The starting design is a 121-residue nanobody (VHH) modelled against SAMN02745775_101236, a UPF0235 protein from Acetobacteraceae.

Target sequence: MNPPWRLRVDGVDLAVKAQPRAKRPAVGGLSPDGAAIRVAVAEVAEDGRANRAIGQALARVLGVAPSAVGLLQGGGSRQKVFRIAGDPAELVPKLEKLIA

Starting design: QVQLQESGGGLVQAGGSLRLSCAASGRTSGIYGMGWFRQAPGKEREFVAAIFWKGGSTNYADSVKGRFTISRDNAKNTVYLQMNSLKPEDTAVYYCAAFVRLSSGGAKTYWGQGTQVTVSS

Predicted structure:
Amino acid sequence: MNPPWRLRVDGVDLAVKAQPRAKRPAVGGLSPDGAAIRVAVAEVAEDGRANRAIGQALARVLGVAPSAVGLLQGGGSRQKVFRIAGDPAELVPKLEKLIA
Amino acid sequence: QVQLQESGGGLVQAGGSLRLSCAASGRTSGIYGMGWFRQAPGKEREFVAAIFWKGGSTNYADSVKGRFTISRDNAKNTVYLQMNSLKPEDTAVYYCAAFVRLSSGGAKTYWGQGTQVTVSS
Repeated sequence: MNPPWRLRVDGVDLAVKAQPRAKRPAVGGLSPDGAAIRVAVAEVAEDGRANRAIGQALARVLGVAPSAVGLLQGGGSRQKVFRIAGDPAELVPKLEKLIA
Repeated sequence: QVQLQESGGGLVQAGGSLRLSCAASGRTSGIYGMGWFRQAPGKEREFVAAIFWKGGSTNYADSVKGRFTISRDNAKNTVYLQMNSLKPEDTAVYYCAAFVRLSSGGAKTYWGQGTQVTVSS
């Protein structure tokens, strides 16, 4: 089974299962179907607040600038895809740690 | 510091098969995975397949899944791409990539020079 990311020349596209309004924000772990990485944020799912918080959390754990992380799909859905710019060789080990 | 040499490209009729090889040389101790990307005329380079040393995990683009198989020679830093049921849309230059942990910290992707695959209808 493929991991929850797709490699690109200049980054990865990462499948995310969002949990807004979380008491304990966190990044990591697989969704139950294995198709996404779980990201929990305290922000509500309104006016893009959860989406921005997820992007910031991803940037922090992946060691990239916030501008390197963009929402590609799933703006109003808990199933989202984020595009992360960077060298795939730098990103893959960090992503693997999130699902270990 | 890592050199990648692709081989096995060529001309093949639609429905045919080819096997690509990529051998890594130089400072290979940091390699933790290798893969293939391709670039068709007028298009951007796109991911095809990768294999990672830990667990032997593989990753495929949707357009090649079920037709292409990536494999690794454990005794060498060499990977293979078996390409079956080839279509004209598979025509591209295929580039080998190596994903390398650097001794200085961090990591970097290294690229080969490419091998041409042409699938005639």

Numbering is sequential along each chain and follows no antibody scheme. All structures and effects on binding are computed predictions, presumably reasonable but not measured.

The nanobody covers two stretches of the target. Its framework residues F37, R45, F47 and W111 lie against target strand residues L7 and R8 and the adjoining V9, while its N59, Y60 and D62 make polar contacts nearer the target's N-terminus. Its three CDR loops converge on target D87 and the helix beginning at P88. Each candidate is made from the best design so far, called the template.

Candidate 1 carries Y32L, F99I and T109I. In the template, Y32 in CDR1 contacts target A89 and P93. In CDR3, F99 rests against target L7 and A89, and T109 hydrogen-bonds to target D87 and the A89 backbone. The model suggests that these mutations leave affinity far lower than before. No reliable pose emerges. Isoleucine lacks the hydroxyl of T109, which may contribute, but the three effects cannot be separated.

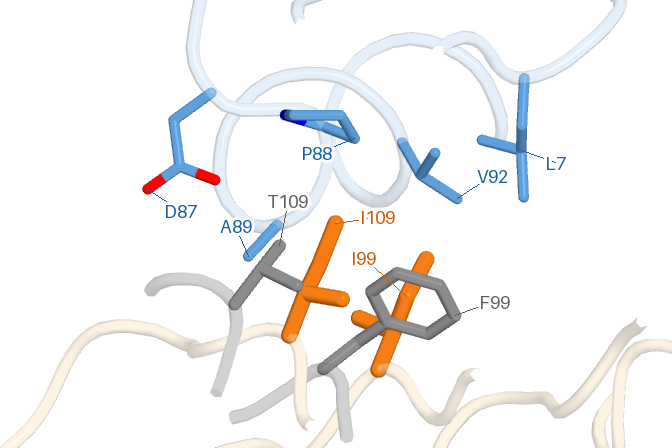
F99I and T109I near target L7, D87 and A89, with old side chains gray, new ones orange and target residues blue. Dashes in these pictures mark polar contacts in a single prediction; the discussion ignores those that don't recur across predictions.

Candidate 2 pairs A107R with T109Y. A107 lies against target A89 and E90 and bonds to E90 through its backbone, while T109 engages target D87. The pair is predicted to be strongly unfavorable for binding. The nanobody cannot be placed with confidence, perhaps because two large side chains crowd the start of the helix.

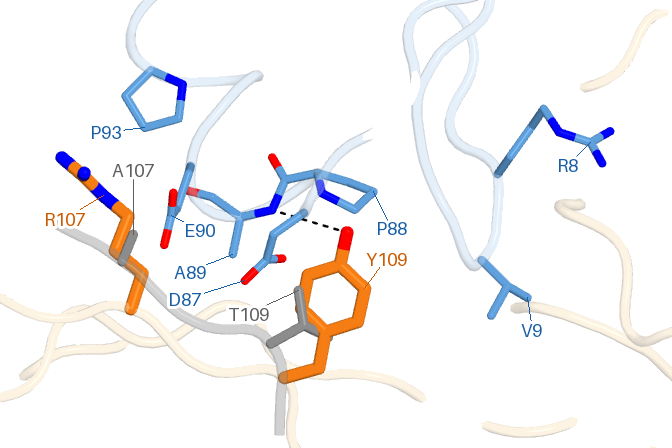
A107R and T109Y near target D87, A89 and E90.

Candidate 3 introduces F99D and T109S, at positions facing target L7 and D87 respectively. The modelled complex binds far less tightly than that of the template. Its geometry is uncertain, but burying a carboxylate against nonpolar target L7 and A89 is a plausible cost.

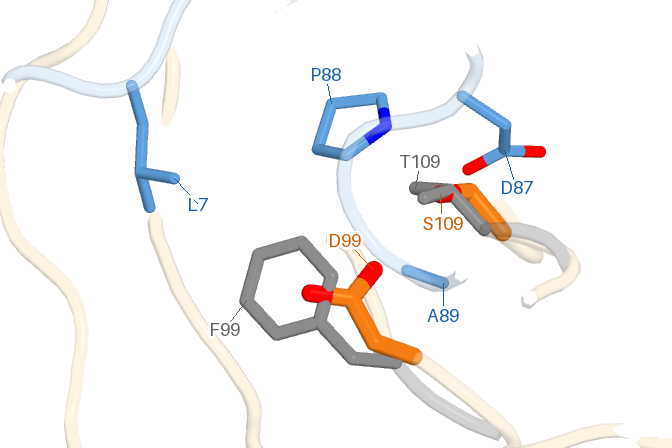
F99D and T109S laid onto the template's pose, beside target L7, D87, P88 and A89.

Candidate 4 combines F99Y, A107G and T109S, changing three residues that all contact target A89. If these mutations go ahead, the template is expected to be roughly matched as a binder, and it is kept. Y99 retains target L7 and A89 and adds P88, and binder F52 reaches L7. G107 and S109 lose target A89 but keep their bonds to E90 and D87. The gains and losses may cancel.

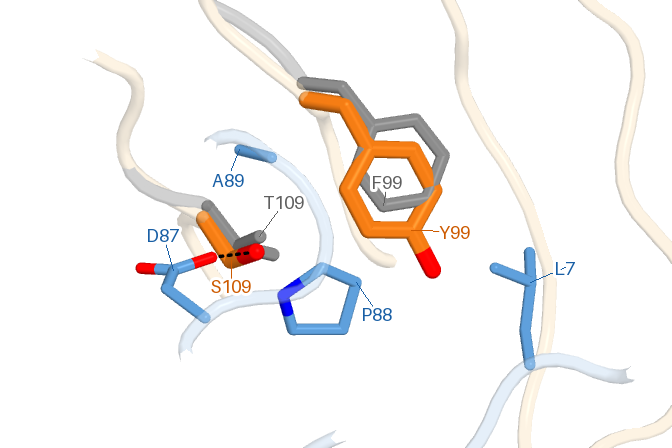
F99Y and T109S beside target L7, D87, P88 and A89.

Candidate 5 makes A107V and T109D, at the positions bonded to target E90 and D87. Taken as a pair, they appear in the prediction to disfavor binding strongly. The nanobody adopts a different pose, in which neither new residue contacts the target consistently. Repulsion between D109 and target D87 could help explain the move.

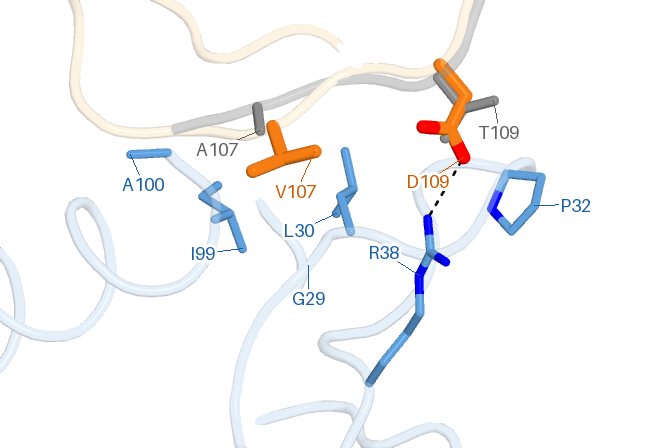
A107V and T109D with the template laid onto the variant's pose, near target L30, P32, R38 and I99.

Candidate 6 carries Y32I, A107G and T109S. Y32 and T109 both hydrogen-bond to the backbone of target A89, and A107 rests against that residue. In the model, this set likely favors complex formation, and it becomes the template. All three positions give up target A89, though I32 still meets target P93, and G107 and S109 still bond to target E90 and D87. Elsewhere, binder F52 gains target L7, F99 gains target P88, and the Y60 backbone bonds to target R6. Smaller side chains may let the nanobody settle more closely. Candidate 4 shares A107G and T109S, so the difference points to having I32, keeping F99, or both.

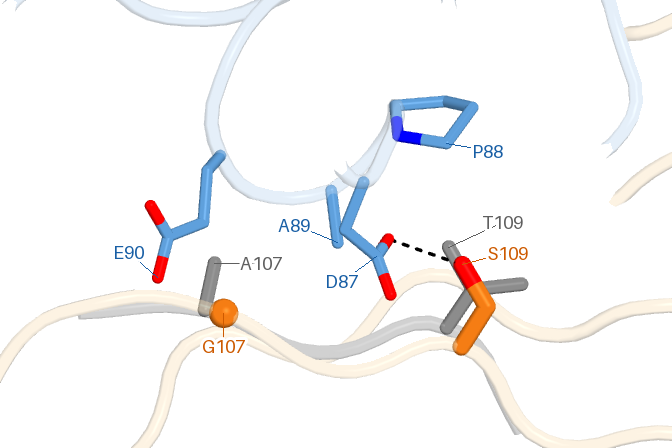
T109S and A107G beside target D87, P88, A89 and E90.

Candidate 7 adds V100K, G107S and K108T to this template. G107 bonds to target E90 through its backbone, whereas V100 only grazes target A89, and K108 grazes D87 and A89. The model suggests that affinity ends up lower than before. S107 lies against target E90 and bonds to D87, I32 reaches target A89, and S57 bonds to target E96. However, S109 loses its backbone bond to target D87, which may outweigh these additions.

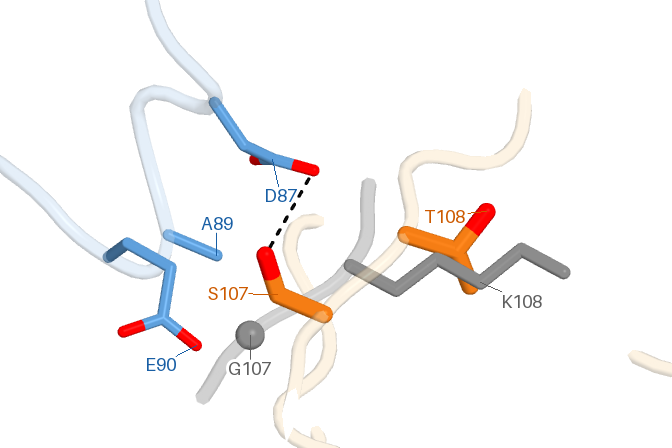
G107S and K108T beside target D87, A89 and E90.

Candidate 8 carries T58F, G106S and G107D. T58 skims the target's first three residues, G106 skims target E90, and G107 bonds to it. The combination is computed to be strongly unfavorable for binding. F58 remains peripheral, S106 makes no consistent contact, and F99 loses target L7. Although D107 meets target A89 and bonds to the E90 backbone, and S57 bonds to target E96, a new negative charge beside E90 is probably costly.

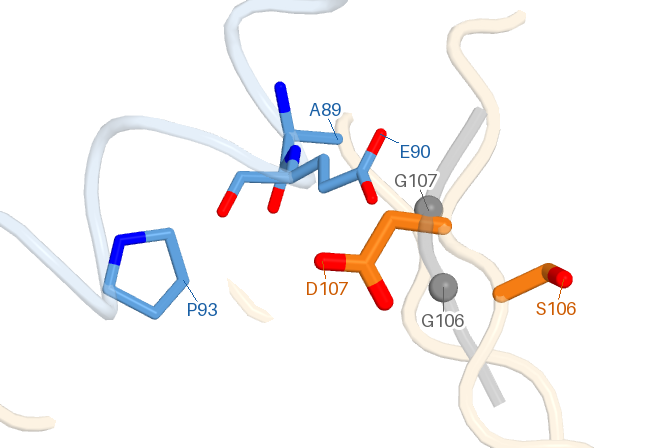
G107D and G106S beside target A89, E90 and P93.

Candidate 9 introduces N59T, F99L and G106T. N59 bonds to the backbone of target W5, F99 sits against target L7, P88 and A89, and G106 lightly touches target E90. The variant is predicted to bind about as tightly as the template, which stays. L99 keeps the same partners and adds target V92, suggesting that an aliphatic side chain can serve here. T59 trades target W5 for P3 and a bond to R6, F52 also reaches target P3, and T106 remains marginal.

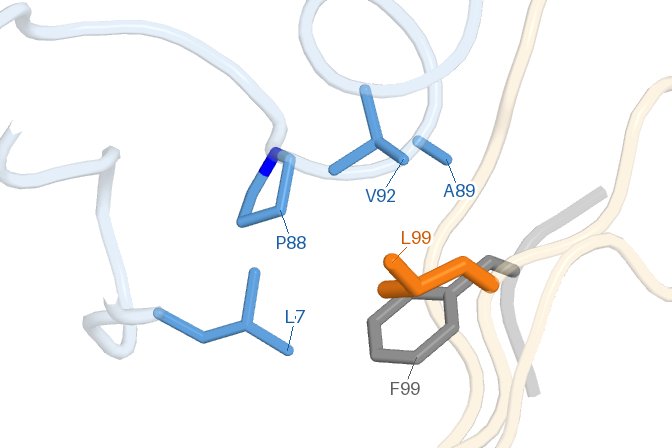
F99L beside target L7, P88, A89 and V92.

Candidate 10 combines K54R, N59Y and V100R. N59 holds the backbone of target W5, while K54 and V100 only brush target E96 and A89. If these mutations go ahead, the template is expected to be by far the better binder. No dependable pose is found. Tyrosine may be too long to reproduce the N59 bond, though either arginine could also contribute.

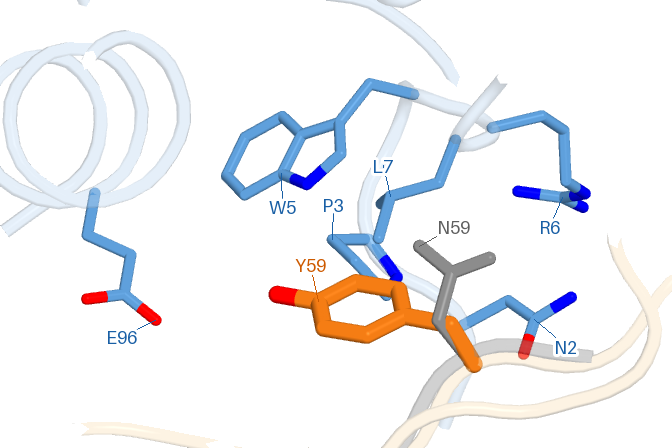
N59Y laid onto the template's pose, near target P3, W5 and R6.

Candidate 11 makes F52Y and G106F. F52 in CDR2 rests on target L7 and V92, and G106 is at the fringe of target E90. Taken together, the mutations appear to disfavor predicted binding strongly. Y52 keeps target V92 but loses L7, and F106 gains no real contact. The added hydroxyl may suit this nonpolar patch poorly, or the loop may not accommodate F106.

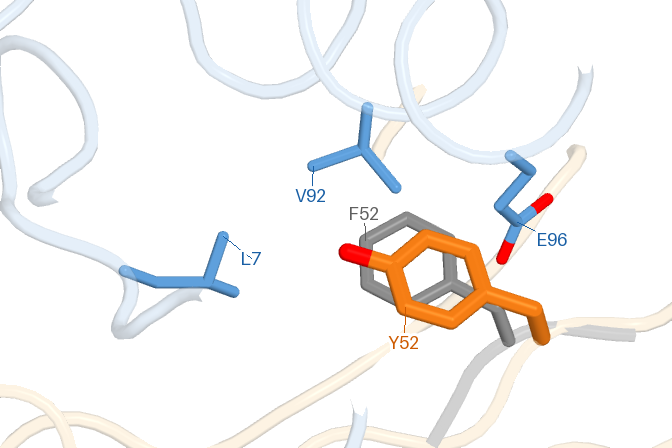
F52Y beside target L7, V92 and E96.

Candidate 12 pairs G107M, at the backbone bond to target E90, with K108R, at a glancing contact with target D87 and A89. According to the model, the pair likely disfavors complex formation by a wide margin. The pose is unresolved, so crowding of the helix by methionine is only a conjecture.

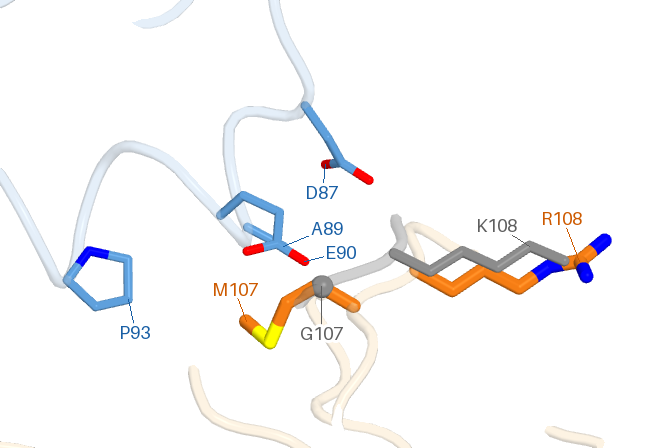
G107M and K108R beside target D87, A89, E90 and P93.

Candidate 13 carries F99Y, G107A and K108Y. F99 contacts target L7, P88 and A89, G107 bonds to target E90, and K108 sits at the rim near target D87. The model suggests that these changes leave affinity far lower, and it gives no trustworthy pose. Y99 is tolerated in candidate 4 and A107 in the starting design, so suspicion falls on Y108 or on the combination.

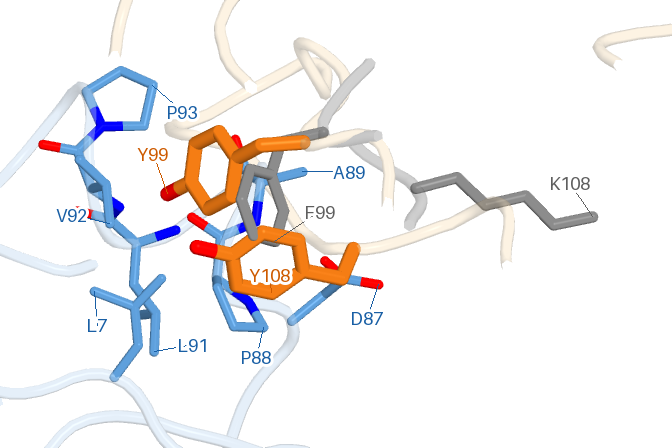
F99Y and K108Y laid onto the template's pose, near target L7, D87, P88 and A89.

Candidate 14 introduces F52Q and G107I, where the template contacts target L7 and V92 and bonds to target E90. The pair is predicted to be highly unfavorable for binding. The complex has no well-defined arrangement. A polar amide is probably a poor substitute for the phenyl ring, and a branched residue at 107 may also obstruct the helix.

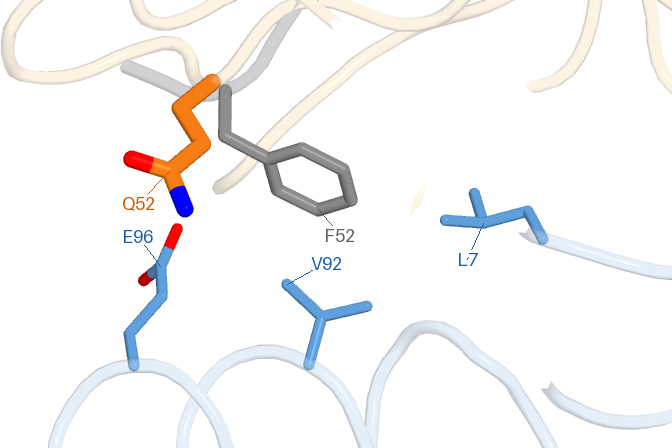
F52Q laid onto the template's pose, beside target L7, V92 and E96.

Candidate 15 combines T58S, V100A and G107N. T58 and V100 make slight contact with the target's N-terminus and A89 respectively, and G107 bonds to target E90. The modelled variant binds about as tightly as the template and is not carried forward. S58 and A100 stay peripheral. N107 keeps the backbone bond, lies against target A89 and E90, and bonds to the A89 backbone. A modest neutral side chain thus seems to fit, although the extra contacts bring no clear gain in this combination.

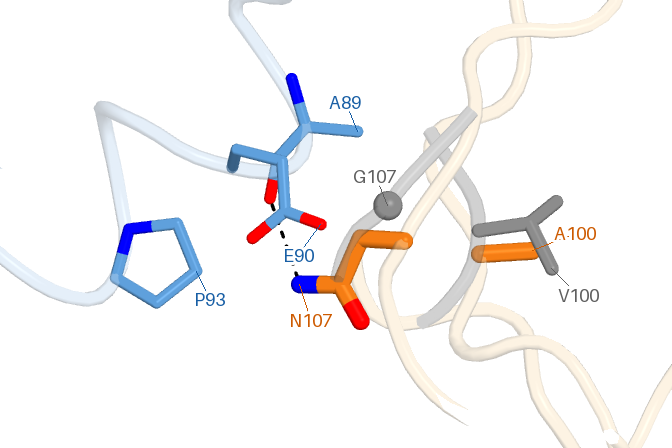
G107N and V100A beside target A89, E90 and P93.

Candidate 16 makes G30S and S109T. G30 has no consistent contact with the target, and S109 bonds to target D87 through both backbone and side chain. If these mutations go ahead, the template is predicted to be outperformed, so this candidate replaces it. T109 keeps the same bonds and S30 remains off the interface, so the contacts do not explain the gain. Either mutation might steady its loop.

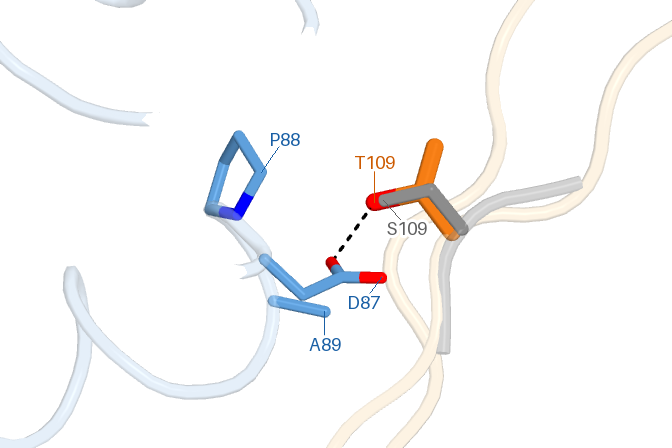
S109T beside target D87, P88 and A89.

Candidate 17 applies F52R and G107A to the new template, in which F52 lies against target L7 and V92 and G107 only skims target D87, A89 and E90. Taken together, they appear in the model to disfavor binding strongly. R52 forms a salt bridge with target E96 but leaves L7 and V92. A107 contacts target A89 and E90, and Y60 bonds to target N2, while I32 loses target P93 and F99 loses target P88. The new polar contacts probably fail to repay the lost nonpolar packing.

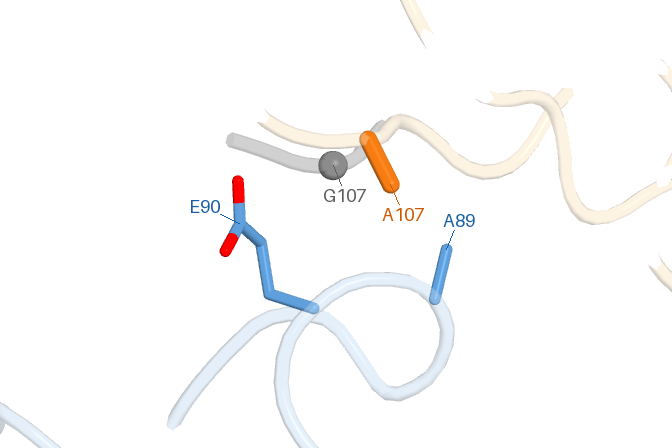
G107A beside target A89 and E90.

The best design overall is candidate 16, which differs from the start by G30S, Y32I and A107G, with position 109 back at threonine. It is predicted to bind far better than the starting design, and its interface is modelled with confidence.

Final design: QVQLQESGGGLVQAGGSLRLSCAASGRTSSIIGMGWFRQAPGKEREFVAAIFWKGGSTNYADSVKGRFTISRDNAKNTVYLQMNSLKPEDTAVYYCAAFVRLSSGGGKTYWGQGTQVTVSS

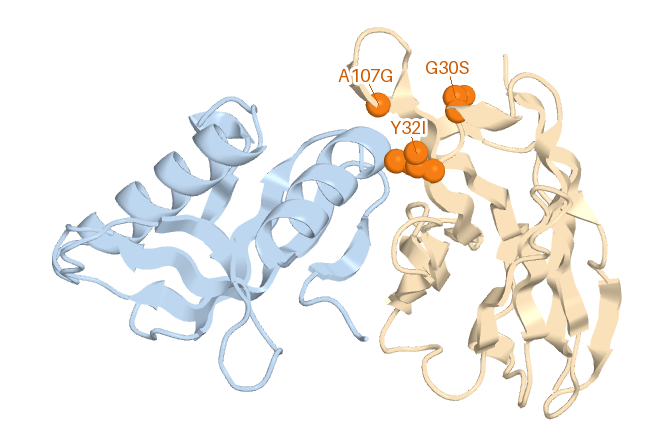
The final complex, with the target pale blue, the nanobody pale orange and the side chains that differ from the start as orange spheres.

The predictions favor a binder that covers the nonpolar surface formed by target L7, P88, A89 and V92. This calls for phenylalanine at binder position 52 and a large hydrophobic residue at 99, where leucine and tyrosine each appear in a candidate that matches its template. Binder I32 and R101 cover target P93, and F37, R45 and F47 hold target L7 to V9, although those framework positions are untested.

On the polar side, the predictions favor threonine or serine at 109, bonded to target D87 through both backbone and hydroxyl, with N59 and Y60 bonded to target W5 and R6. Glycine is the residue at 107 in the best designs, with alanine or asparagine acceptable in some settings. The features to avoid are acidic residues facing target D87 and E90, bulky residues at 107 or 109, polar or charged replacements for F52, and a charge at 99. Every candidate changes several residues at once, so these preferences remain inferences from combinations.